The starting design is an antibody Fv that sits against a mostly helical surface of the bacterial large ribosomal subunit protein uL29. All structures and binding outcomes described here are computed predictions, not measurements.

The target sequence is: MKFKELKSKPEAELNKVLNELRDKLRELRFKVTSKQLKNLRDVRETKKTIARILTLLKQKTQELKIRNNSANDQK

The starting design is: VH: QVQLQESGPGLVAPSQSLSITCTVSGFSFTFYSFNWVRQPPGKGLEWLGMIKISGRTNYNSALKSRLSISKDNSKSQVFLKMNSLHTDDTARYYCAREKGSGLDYWGQGTTVTVSS VL: DIVLTQSPASLSASVGETVTITCRASGNIRNSLAWYQQKQGKSPQLLVYYASFLADGVPSRFSGSGSGTQYSLKINSLQPDDFGSYYCQHSDDISTFGGGTKLEIK

Binder residues are marked HC (heavy chain) or LC (light chain) and numbered sequentially along each chain; unmarked residues belong to the target. In CDR-H1, HC T30 hydrogen-bonds to K24 and D42, HC F31 lies against M1, L21, E45, T46 and T49, and HC Y32 meets M1 and E5. In CDR-H2, HC I53 rests on E20, L21 and K24, HC S54 touches D23, and HC R56 forms salt bridges with D23 and E27. In CDR-H3, HC R97 pairs with E5, HC D104 lies near that same negative charge, and HC S101 makes a backbone hydrogen bond to E13. LC Y50 covers A12 and E13, and LC F53 leans on P10. Each design is built on and compared with the best so far, called the reference.

The first design, LC Y50F, is predicted to be damaging. Tyrosine rests on A12 and E13, whereas phenylalanine yields no reliable pose. The hydroxyl therefore seems to matter, although the contacts do not show why.

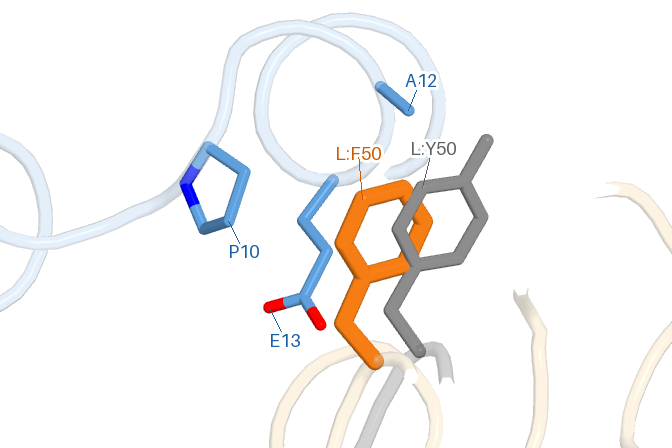
LC Y50F is shown with P10, A12 and E13, with the old side chain gray, the new one orange and target residues blue. Here and below, any dashes link polar atoms that lie close in one sampled model; the description keeps to bonds found in a majority of the models.

Combining LC Y50F with LC F53R is also predicted to destabilize the complex. Arginine replaces the ring on P10 with a flexible, charged chain, but the binder cannot be placed with confidence. Since LC Y50F is unfavorable alone, this says little about the arginine.

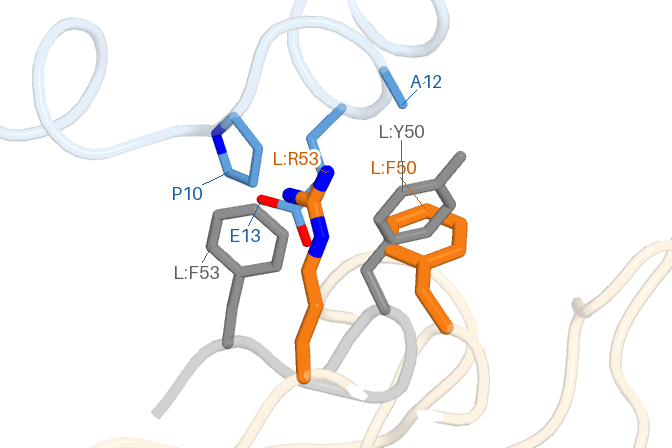
LC Y50F and LC F53R are shown beside P10, A12 and E13.

HC K99W is predicted to stabilize the complex greatly. Lysine at this CDR-H3 position only grazes K9 and E13, while tryptophan lies against both and reaches M1, L6 and V17. The broad indole probably covers a nonpolar patch that lysine leaves exposed, and it removes a positive charge near K9. Elsewhere, HC Y32 stops packing against E5, and HC D104 is no longer close to that like charge. This design becomes the reference.

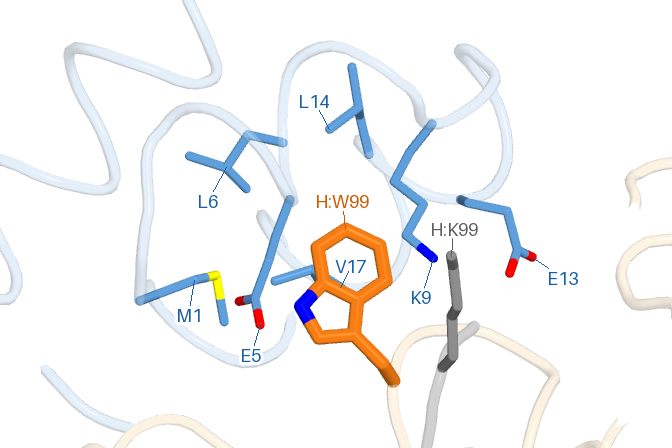
HC K99W is shown among M1, E5, L6, K9, E13, L14 and V17.

HC Y32I is predicted to be severely damaging. In the reference the tyrosine rests on M1, and with isoleucine no dependable pose emerges. A short, branched side chain may be a poor substitute for a flat ring against methionine, despite being hydrophobic.

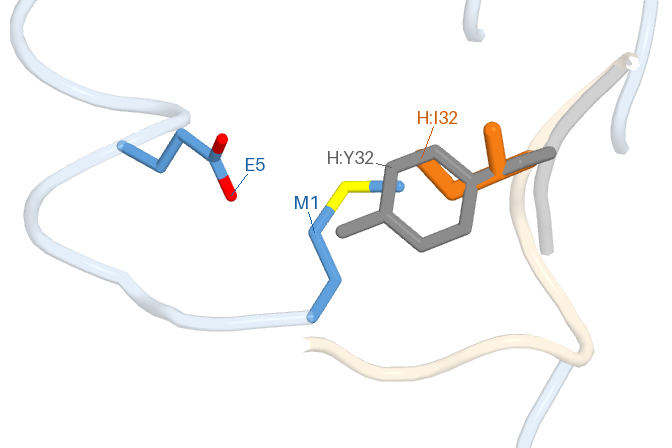
HC Y32I is shown with M1 and E5.

Together, HC T30D and HC F31Y are predicted to destabilize the complex. Aspartate keeps the backbone hydrogen bond to K24 but loses threonine's other bonds to K24 and D42, and puts a negative charge beside D42. Tyrosine touches M1 and L21, giving up E45, T46 and T49. Either change could contribute.

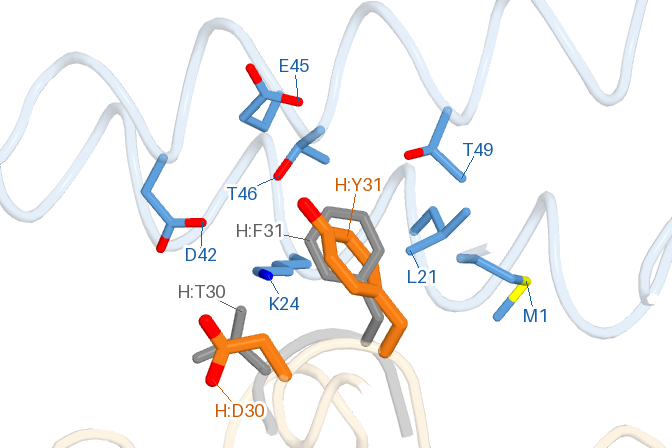
HC T30D and HC F31Y are shown with M1, L21, K24, D42, E45, T46 and T49.

A design carrying HC T30R and HC W99K is predicted to be highly damaging, and its pose is uncertain. Returning to lysine removes the indole from the patch around L6 and V17, which plausibly explains much of the loss. The effect of replacing the hydrogen-bonding threonine cannot be separated from it.

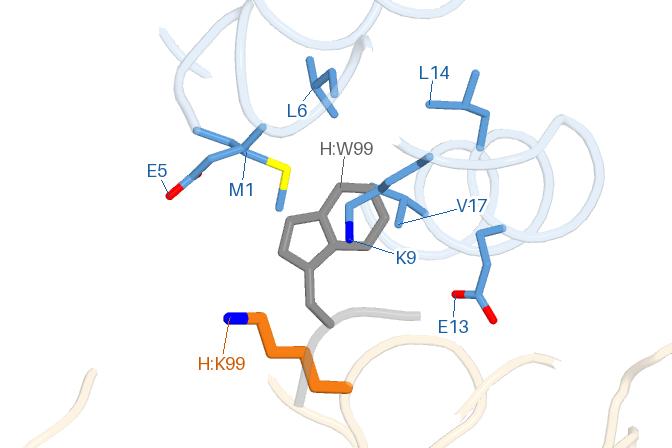
HC W99K is shown among M1, E5, L6, K9, E13, L14 and V17.

HC F31D is predicted to destabilize the complex sharply. Phenylalanine lies across L21, E45, T46 and T49, whereas aspartate only contacts M1, hydrogen-bonding to its backbone. The HC T30 bond to D42 and the HC R56 salt bridge to D23 also disappear. A small carboxylate seems ill suited to a site that offers nonpolar carbon next to an acidic residue.

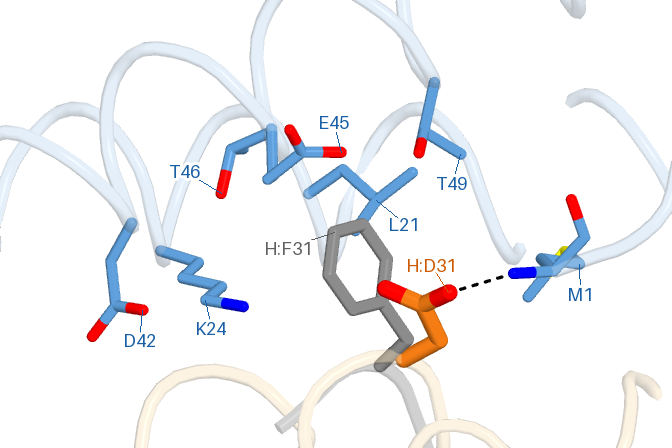
HC F31D is shown with M1, L21, K24, D42, E45, T46 and T49.

The edit HC G100L is predicted to be strongly damaging. Leucine gains packing against K9, E13 and V17, but glycine's backbone hydrogen bond to K16 is lost. New hydrogen bonds join HC S101 to K16 and LC Y49 to K9, while one between HC S33 and E20 breaks. Glycine may permit a close approach or loop shape that is worth more than the added contacts.

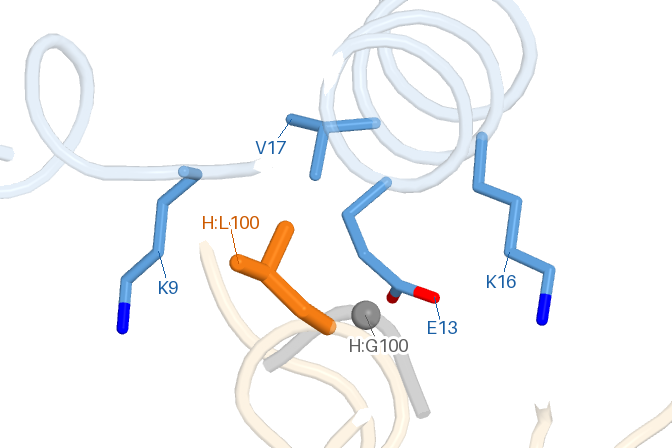
HC G100L is shown beside K9, E13, K16 and V17.

On its own, HC F31Y is predicted to destabilize the complex greatly. The ring leaves L21, E45, T46 and T49 for M1, and the links from HC T30 to D42 and HC R56 to D23 are again lost. The site apparently accommodates a hydroxyl poorly, consistent with its response to aspartate. The earlier pairing with HC T30D retains L21 and fares less badly, though why the ring sits differently there is unclear.

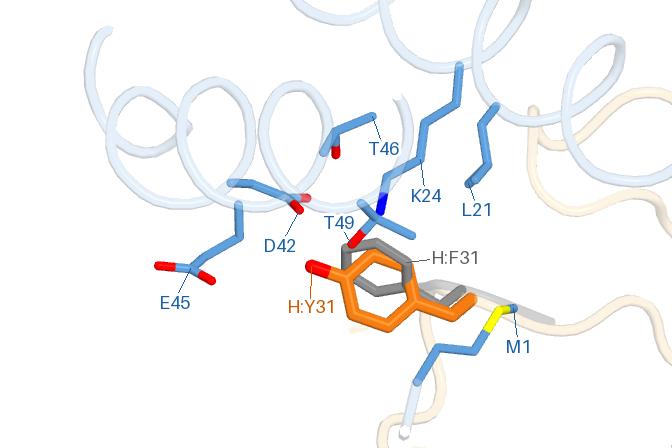
HC F31Y is shown with M1, L21, K24, D42, E45, T46 and T49.

Pairing HC Y32R with LC F53M is predicted to be very damaging. Arginine exchanges packing on M1 for a salt bridge to E5, and methionine leaves P10 to brush S8. HC T30 also loses hydrogen bonds to K24 and D42, and HC F31 loses T49. The new salt bridge seemingly cannot offset these losses, but neither edit can be blamed alone.

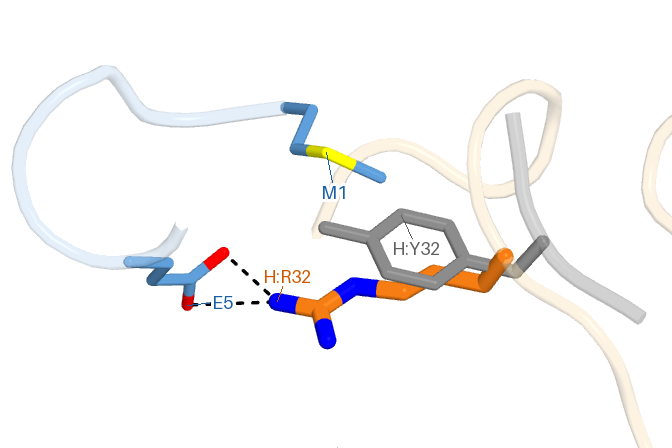
HC Y32R is shown with M1 and E5.

HC S54K is predicted to destabilize the complex. Serine fits against D23, while lysine only skims D23 and E27 despite its complementary charge. HC I53 loses E20 and L21, and HC R56 loses its bridge to D23, although LC Y49 gains contact with P10 and E13. The longer side chain may push CDR-H2 off its seat.

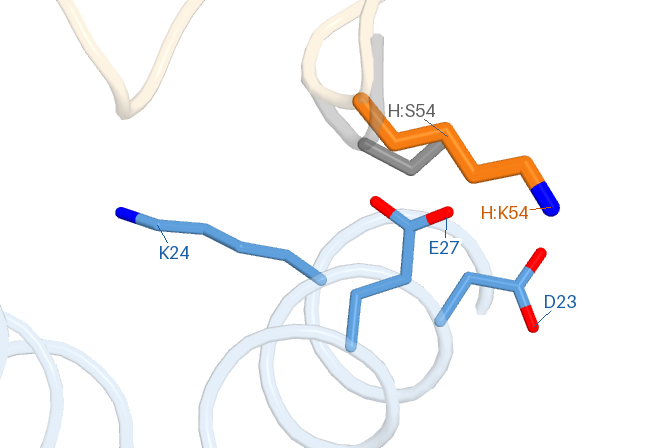
HC S54K is shown beside D23, K24 and E27.

The combination of HC T30D and HC G100D is predicted to be severely damaging. No trustworthy pose is available, so any explanation rests on the old contacts. One aspartate replaces a hydrogen-bond partner of the acidic D42, and the other adds bulk and charge where glycine's backbone meets K16.

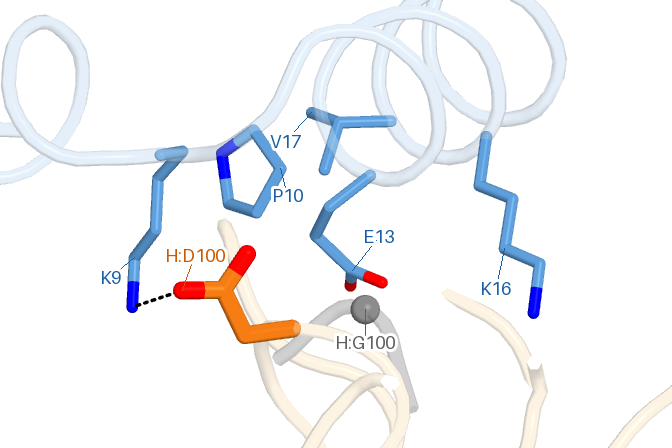
HC G100D is shown with K9, P10, E13, K16 and V17.

HC T30D with HC W99Y is predicted to destabilize the complex heavily. Aspartate scarcely reaches K24, and tyrosine retains only E13 from the tryptophan's patch. HC F31 loses E45 and T46, HC S54 gains K24, and the backbone hydrogen bond to E13 passes from HC S101 to HC G100. This suggests a wider shift of the binder, to which both edits may contribute.

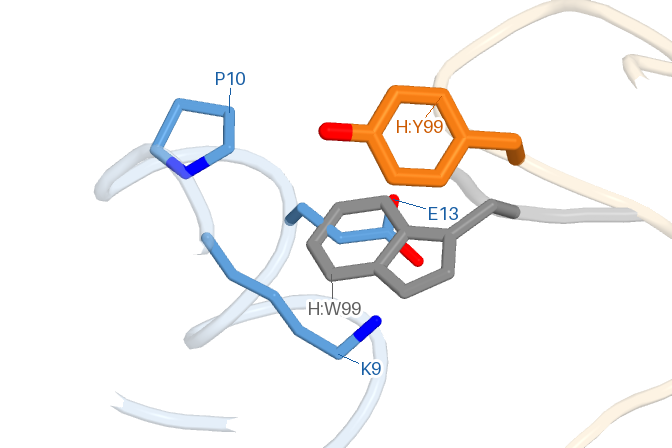
HC W99Y is shown with K9, P10 and E13, with the old binder superimposed on the new pose.

HC W99F is predicted to be tolerated, with essentially no change. Phenylalanine keeps M1, L6, K9 and V17 and trades E13 for E5, while HC D104 again approaches the like charge of E5. A nonpolar aromatic ring thus seems sufficient here. The reference retains tryptophan.

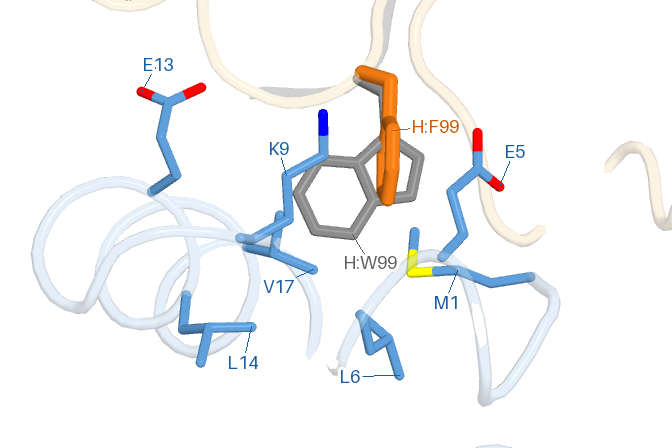
HC W99F is shown among M1, E5, L6, K9, E13, L14 and V17.

Introducing HC N58F and LC F53K together is predicted to be advantageous. Neither residue at HC position 58 makes lasting contact with the target, and the lysine rests on P10 as the phenylalanine did, presumably through its methylene groups. These contacts do not explain the gain, and neither edit can take the credit alone. Both are carried into the new reference, in which HC W99 also touches L14 and LC Y49 lies against K9.

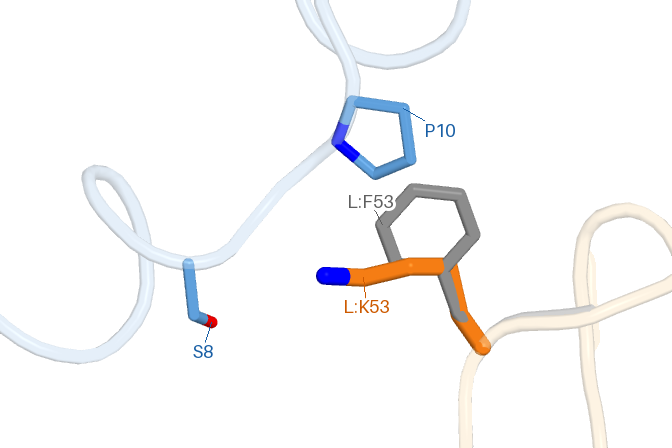
LC F53K is shown beside S8 and P10.

Against this reference, HC W99Y with LC K53R is predicted to be damaging. Tyrosine keeps M1, L6, K9 and V17 and adds E5 and a backbone hydrogen bond to K9, but loses E13 and L14. Arginine holds P10 and bonds to the backbone of S8. Meanwhile, HC F31 gains M1 and LC Y49 loses K9. The smaller, more polar ring may suit the patch less well, though the arginine could share responsibility.

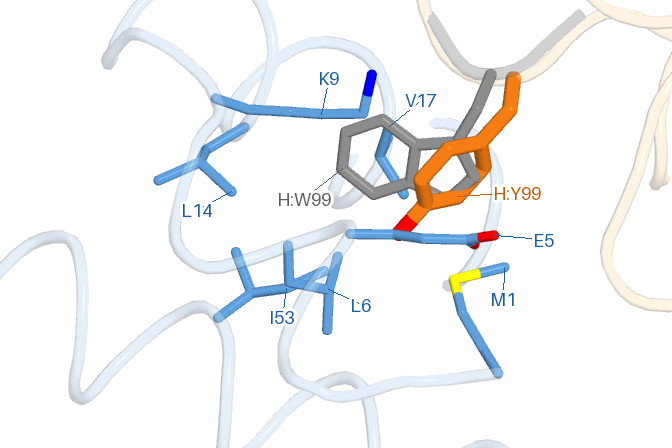
HC W99Y is shown with the target's M1, E5, L6, K9, L14, V17 and I53.

A design with HC S54F and HC G100L is predicted to destabilize the complex severely, and gives no convincing pose. Both edits put hydrophobic bulk where small residues approach charged ones, D23 and K16 respectively. The leucine is already very unfavorable alone in the previous reference, so the phenylalanine's share is unknown.

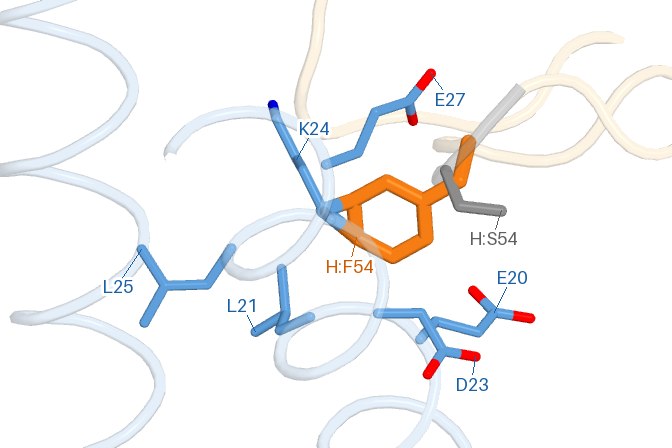
HC S54F is shown with E20, L21, D23, K24, L25 and E27.

HC Y32N is predicted to be highly damaging. Asparagine removes the ring that lies on M1, and the binder's placement becomes uncertain. Taken with the isoleucine and arginine designs, this suggests that neither hydrophobicity nor polar bonding alone replaces the tyrosine.

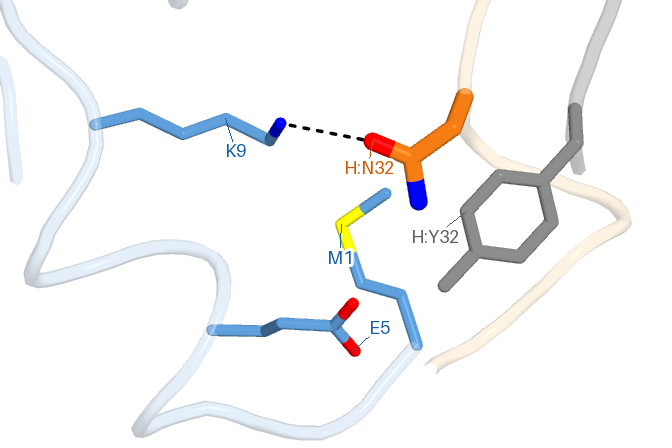
HC Y32N is shown beside M1, E5 and K9.

The best design overall carries HC K99W, HC N58F and LC F53K. It is predicted to form a far more stable complex than the starting design, with moderate confidence in the modelled interface.

Its sequence is: VH: QVQLQESGPGLVAPSQSLSITCTVSGFSFTFYSFNWVRQPPGKGLEWLGMIKISGRTFYNSALKSRLSISKDNSKSQVFLKMNSLHTDDTARYYCAREWGSGLDYWGQGTTVTVSS VL: DIVLTQSPASLSASVGETVTITCRASGNIRNSLAWYQQKQGKSPQLLVYYASKLADGVPSRFSGSGSGTQYSLKINSLQPDDFGSYYCQHSDDISTFGGGTKLEIK

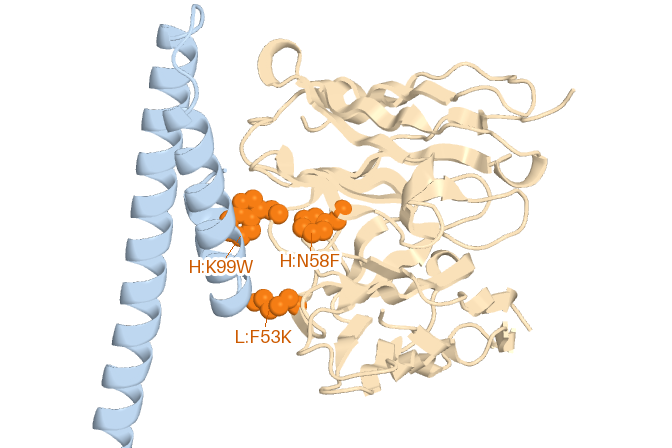
The whole final complex is shown with the target pale blue, the binder pale orange and side chains that differ from the start as orange spheres.

Against this target, the predictions favor aromatic side chains laid on the nonpolar patches between charged residues. HC position 99 is best served by tryptophan or phenylalanine against M1, L6, K9 and V17, and HC position 31 by phenylalanine against L21, E45, T46 and T49. Tyrosine is preferred at HC position 32, on M1, and at LC position 50, on P10, A12 and E13. Around these rings, the predictions favor keeping small residues: HC G100 at K16, HC S54 at D23 and, less certainly because it is never edited alone, HC T30 at K24 and D42. Lysine at LC position 53 and phenylalanine at HC position 58 are supported only as a pair.

The predictions disfavor polar groups at HC position 31, loss of the ring at HC position 32, loss of the LC Y50 hydroxyl, and larger side chains at HC positions 54 and 100. They also caution against trading established packing for a new salt bridge or hydrogen bond, even on a surface as charged as this one.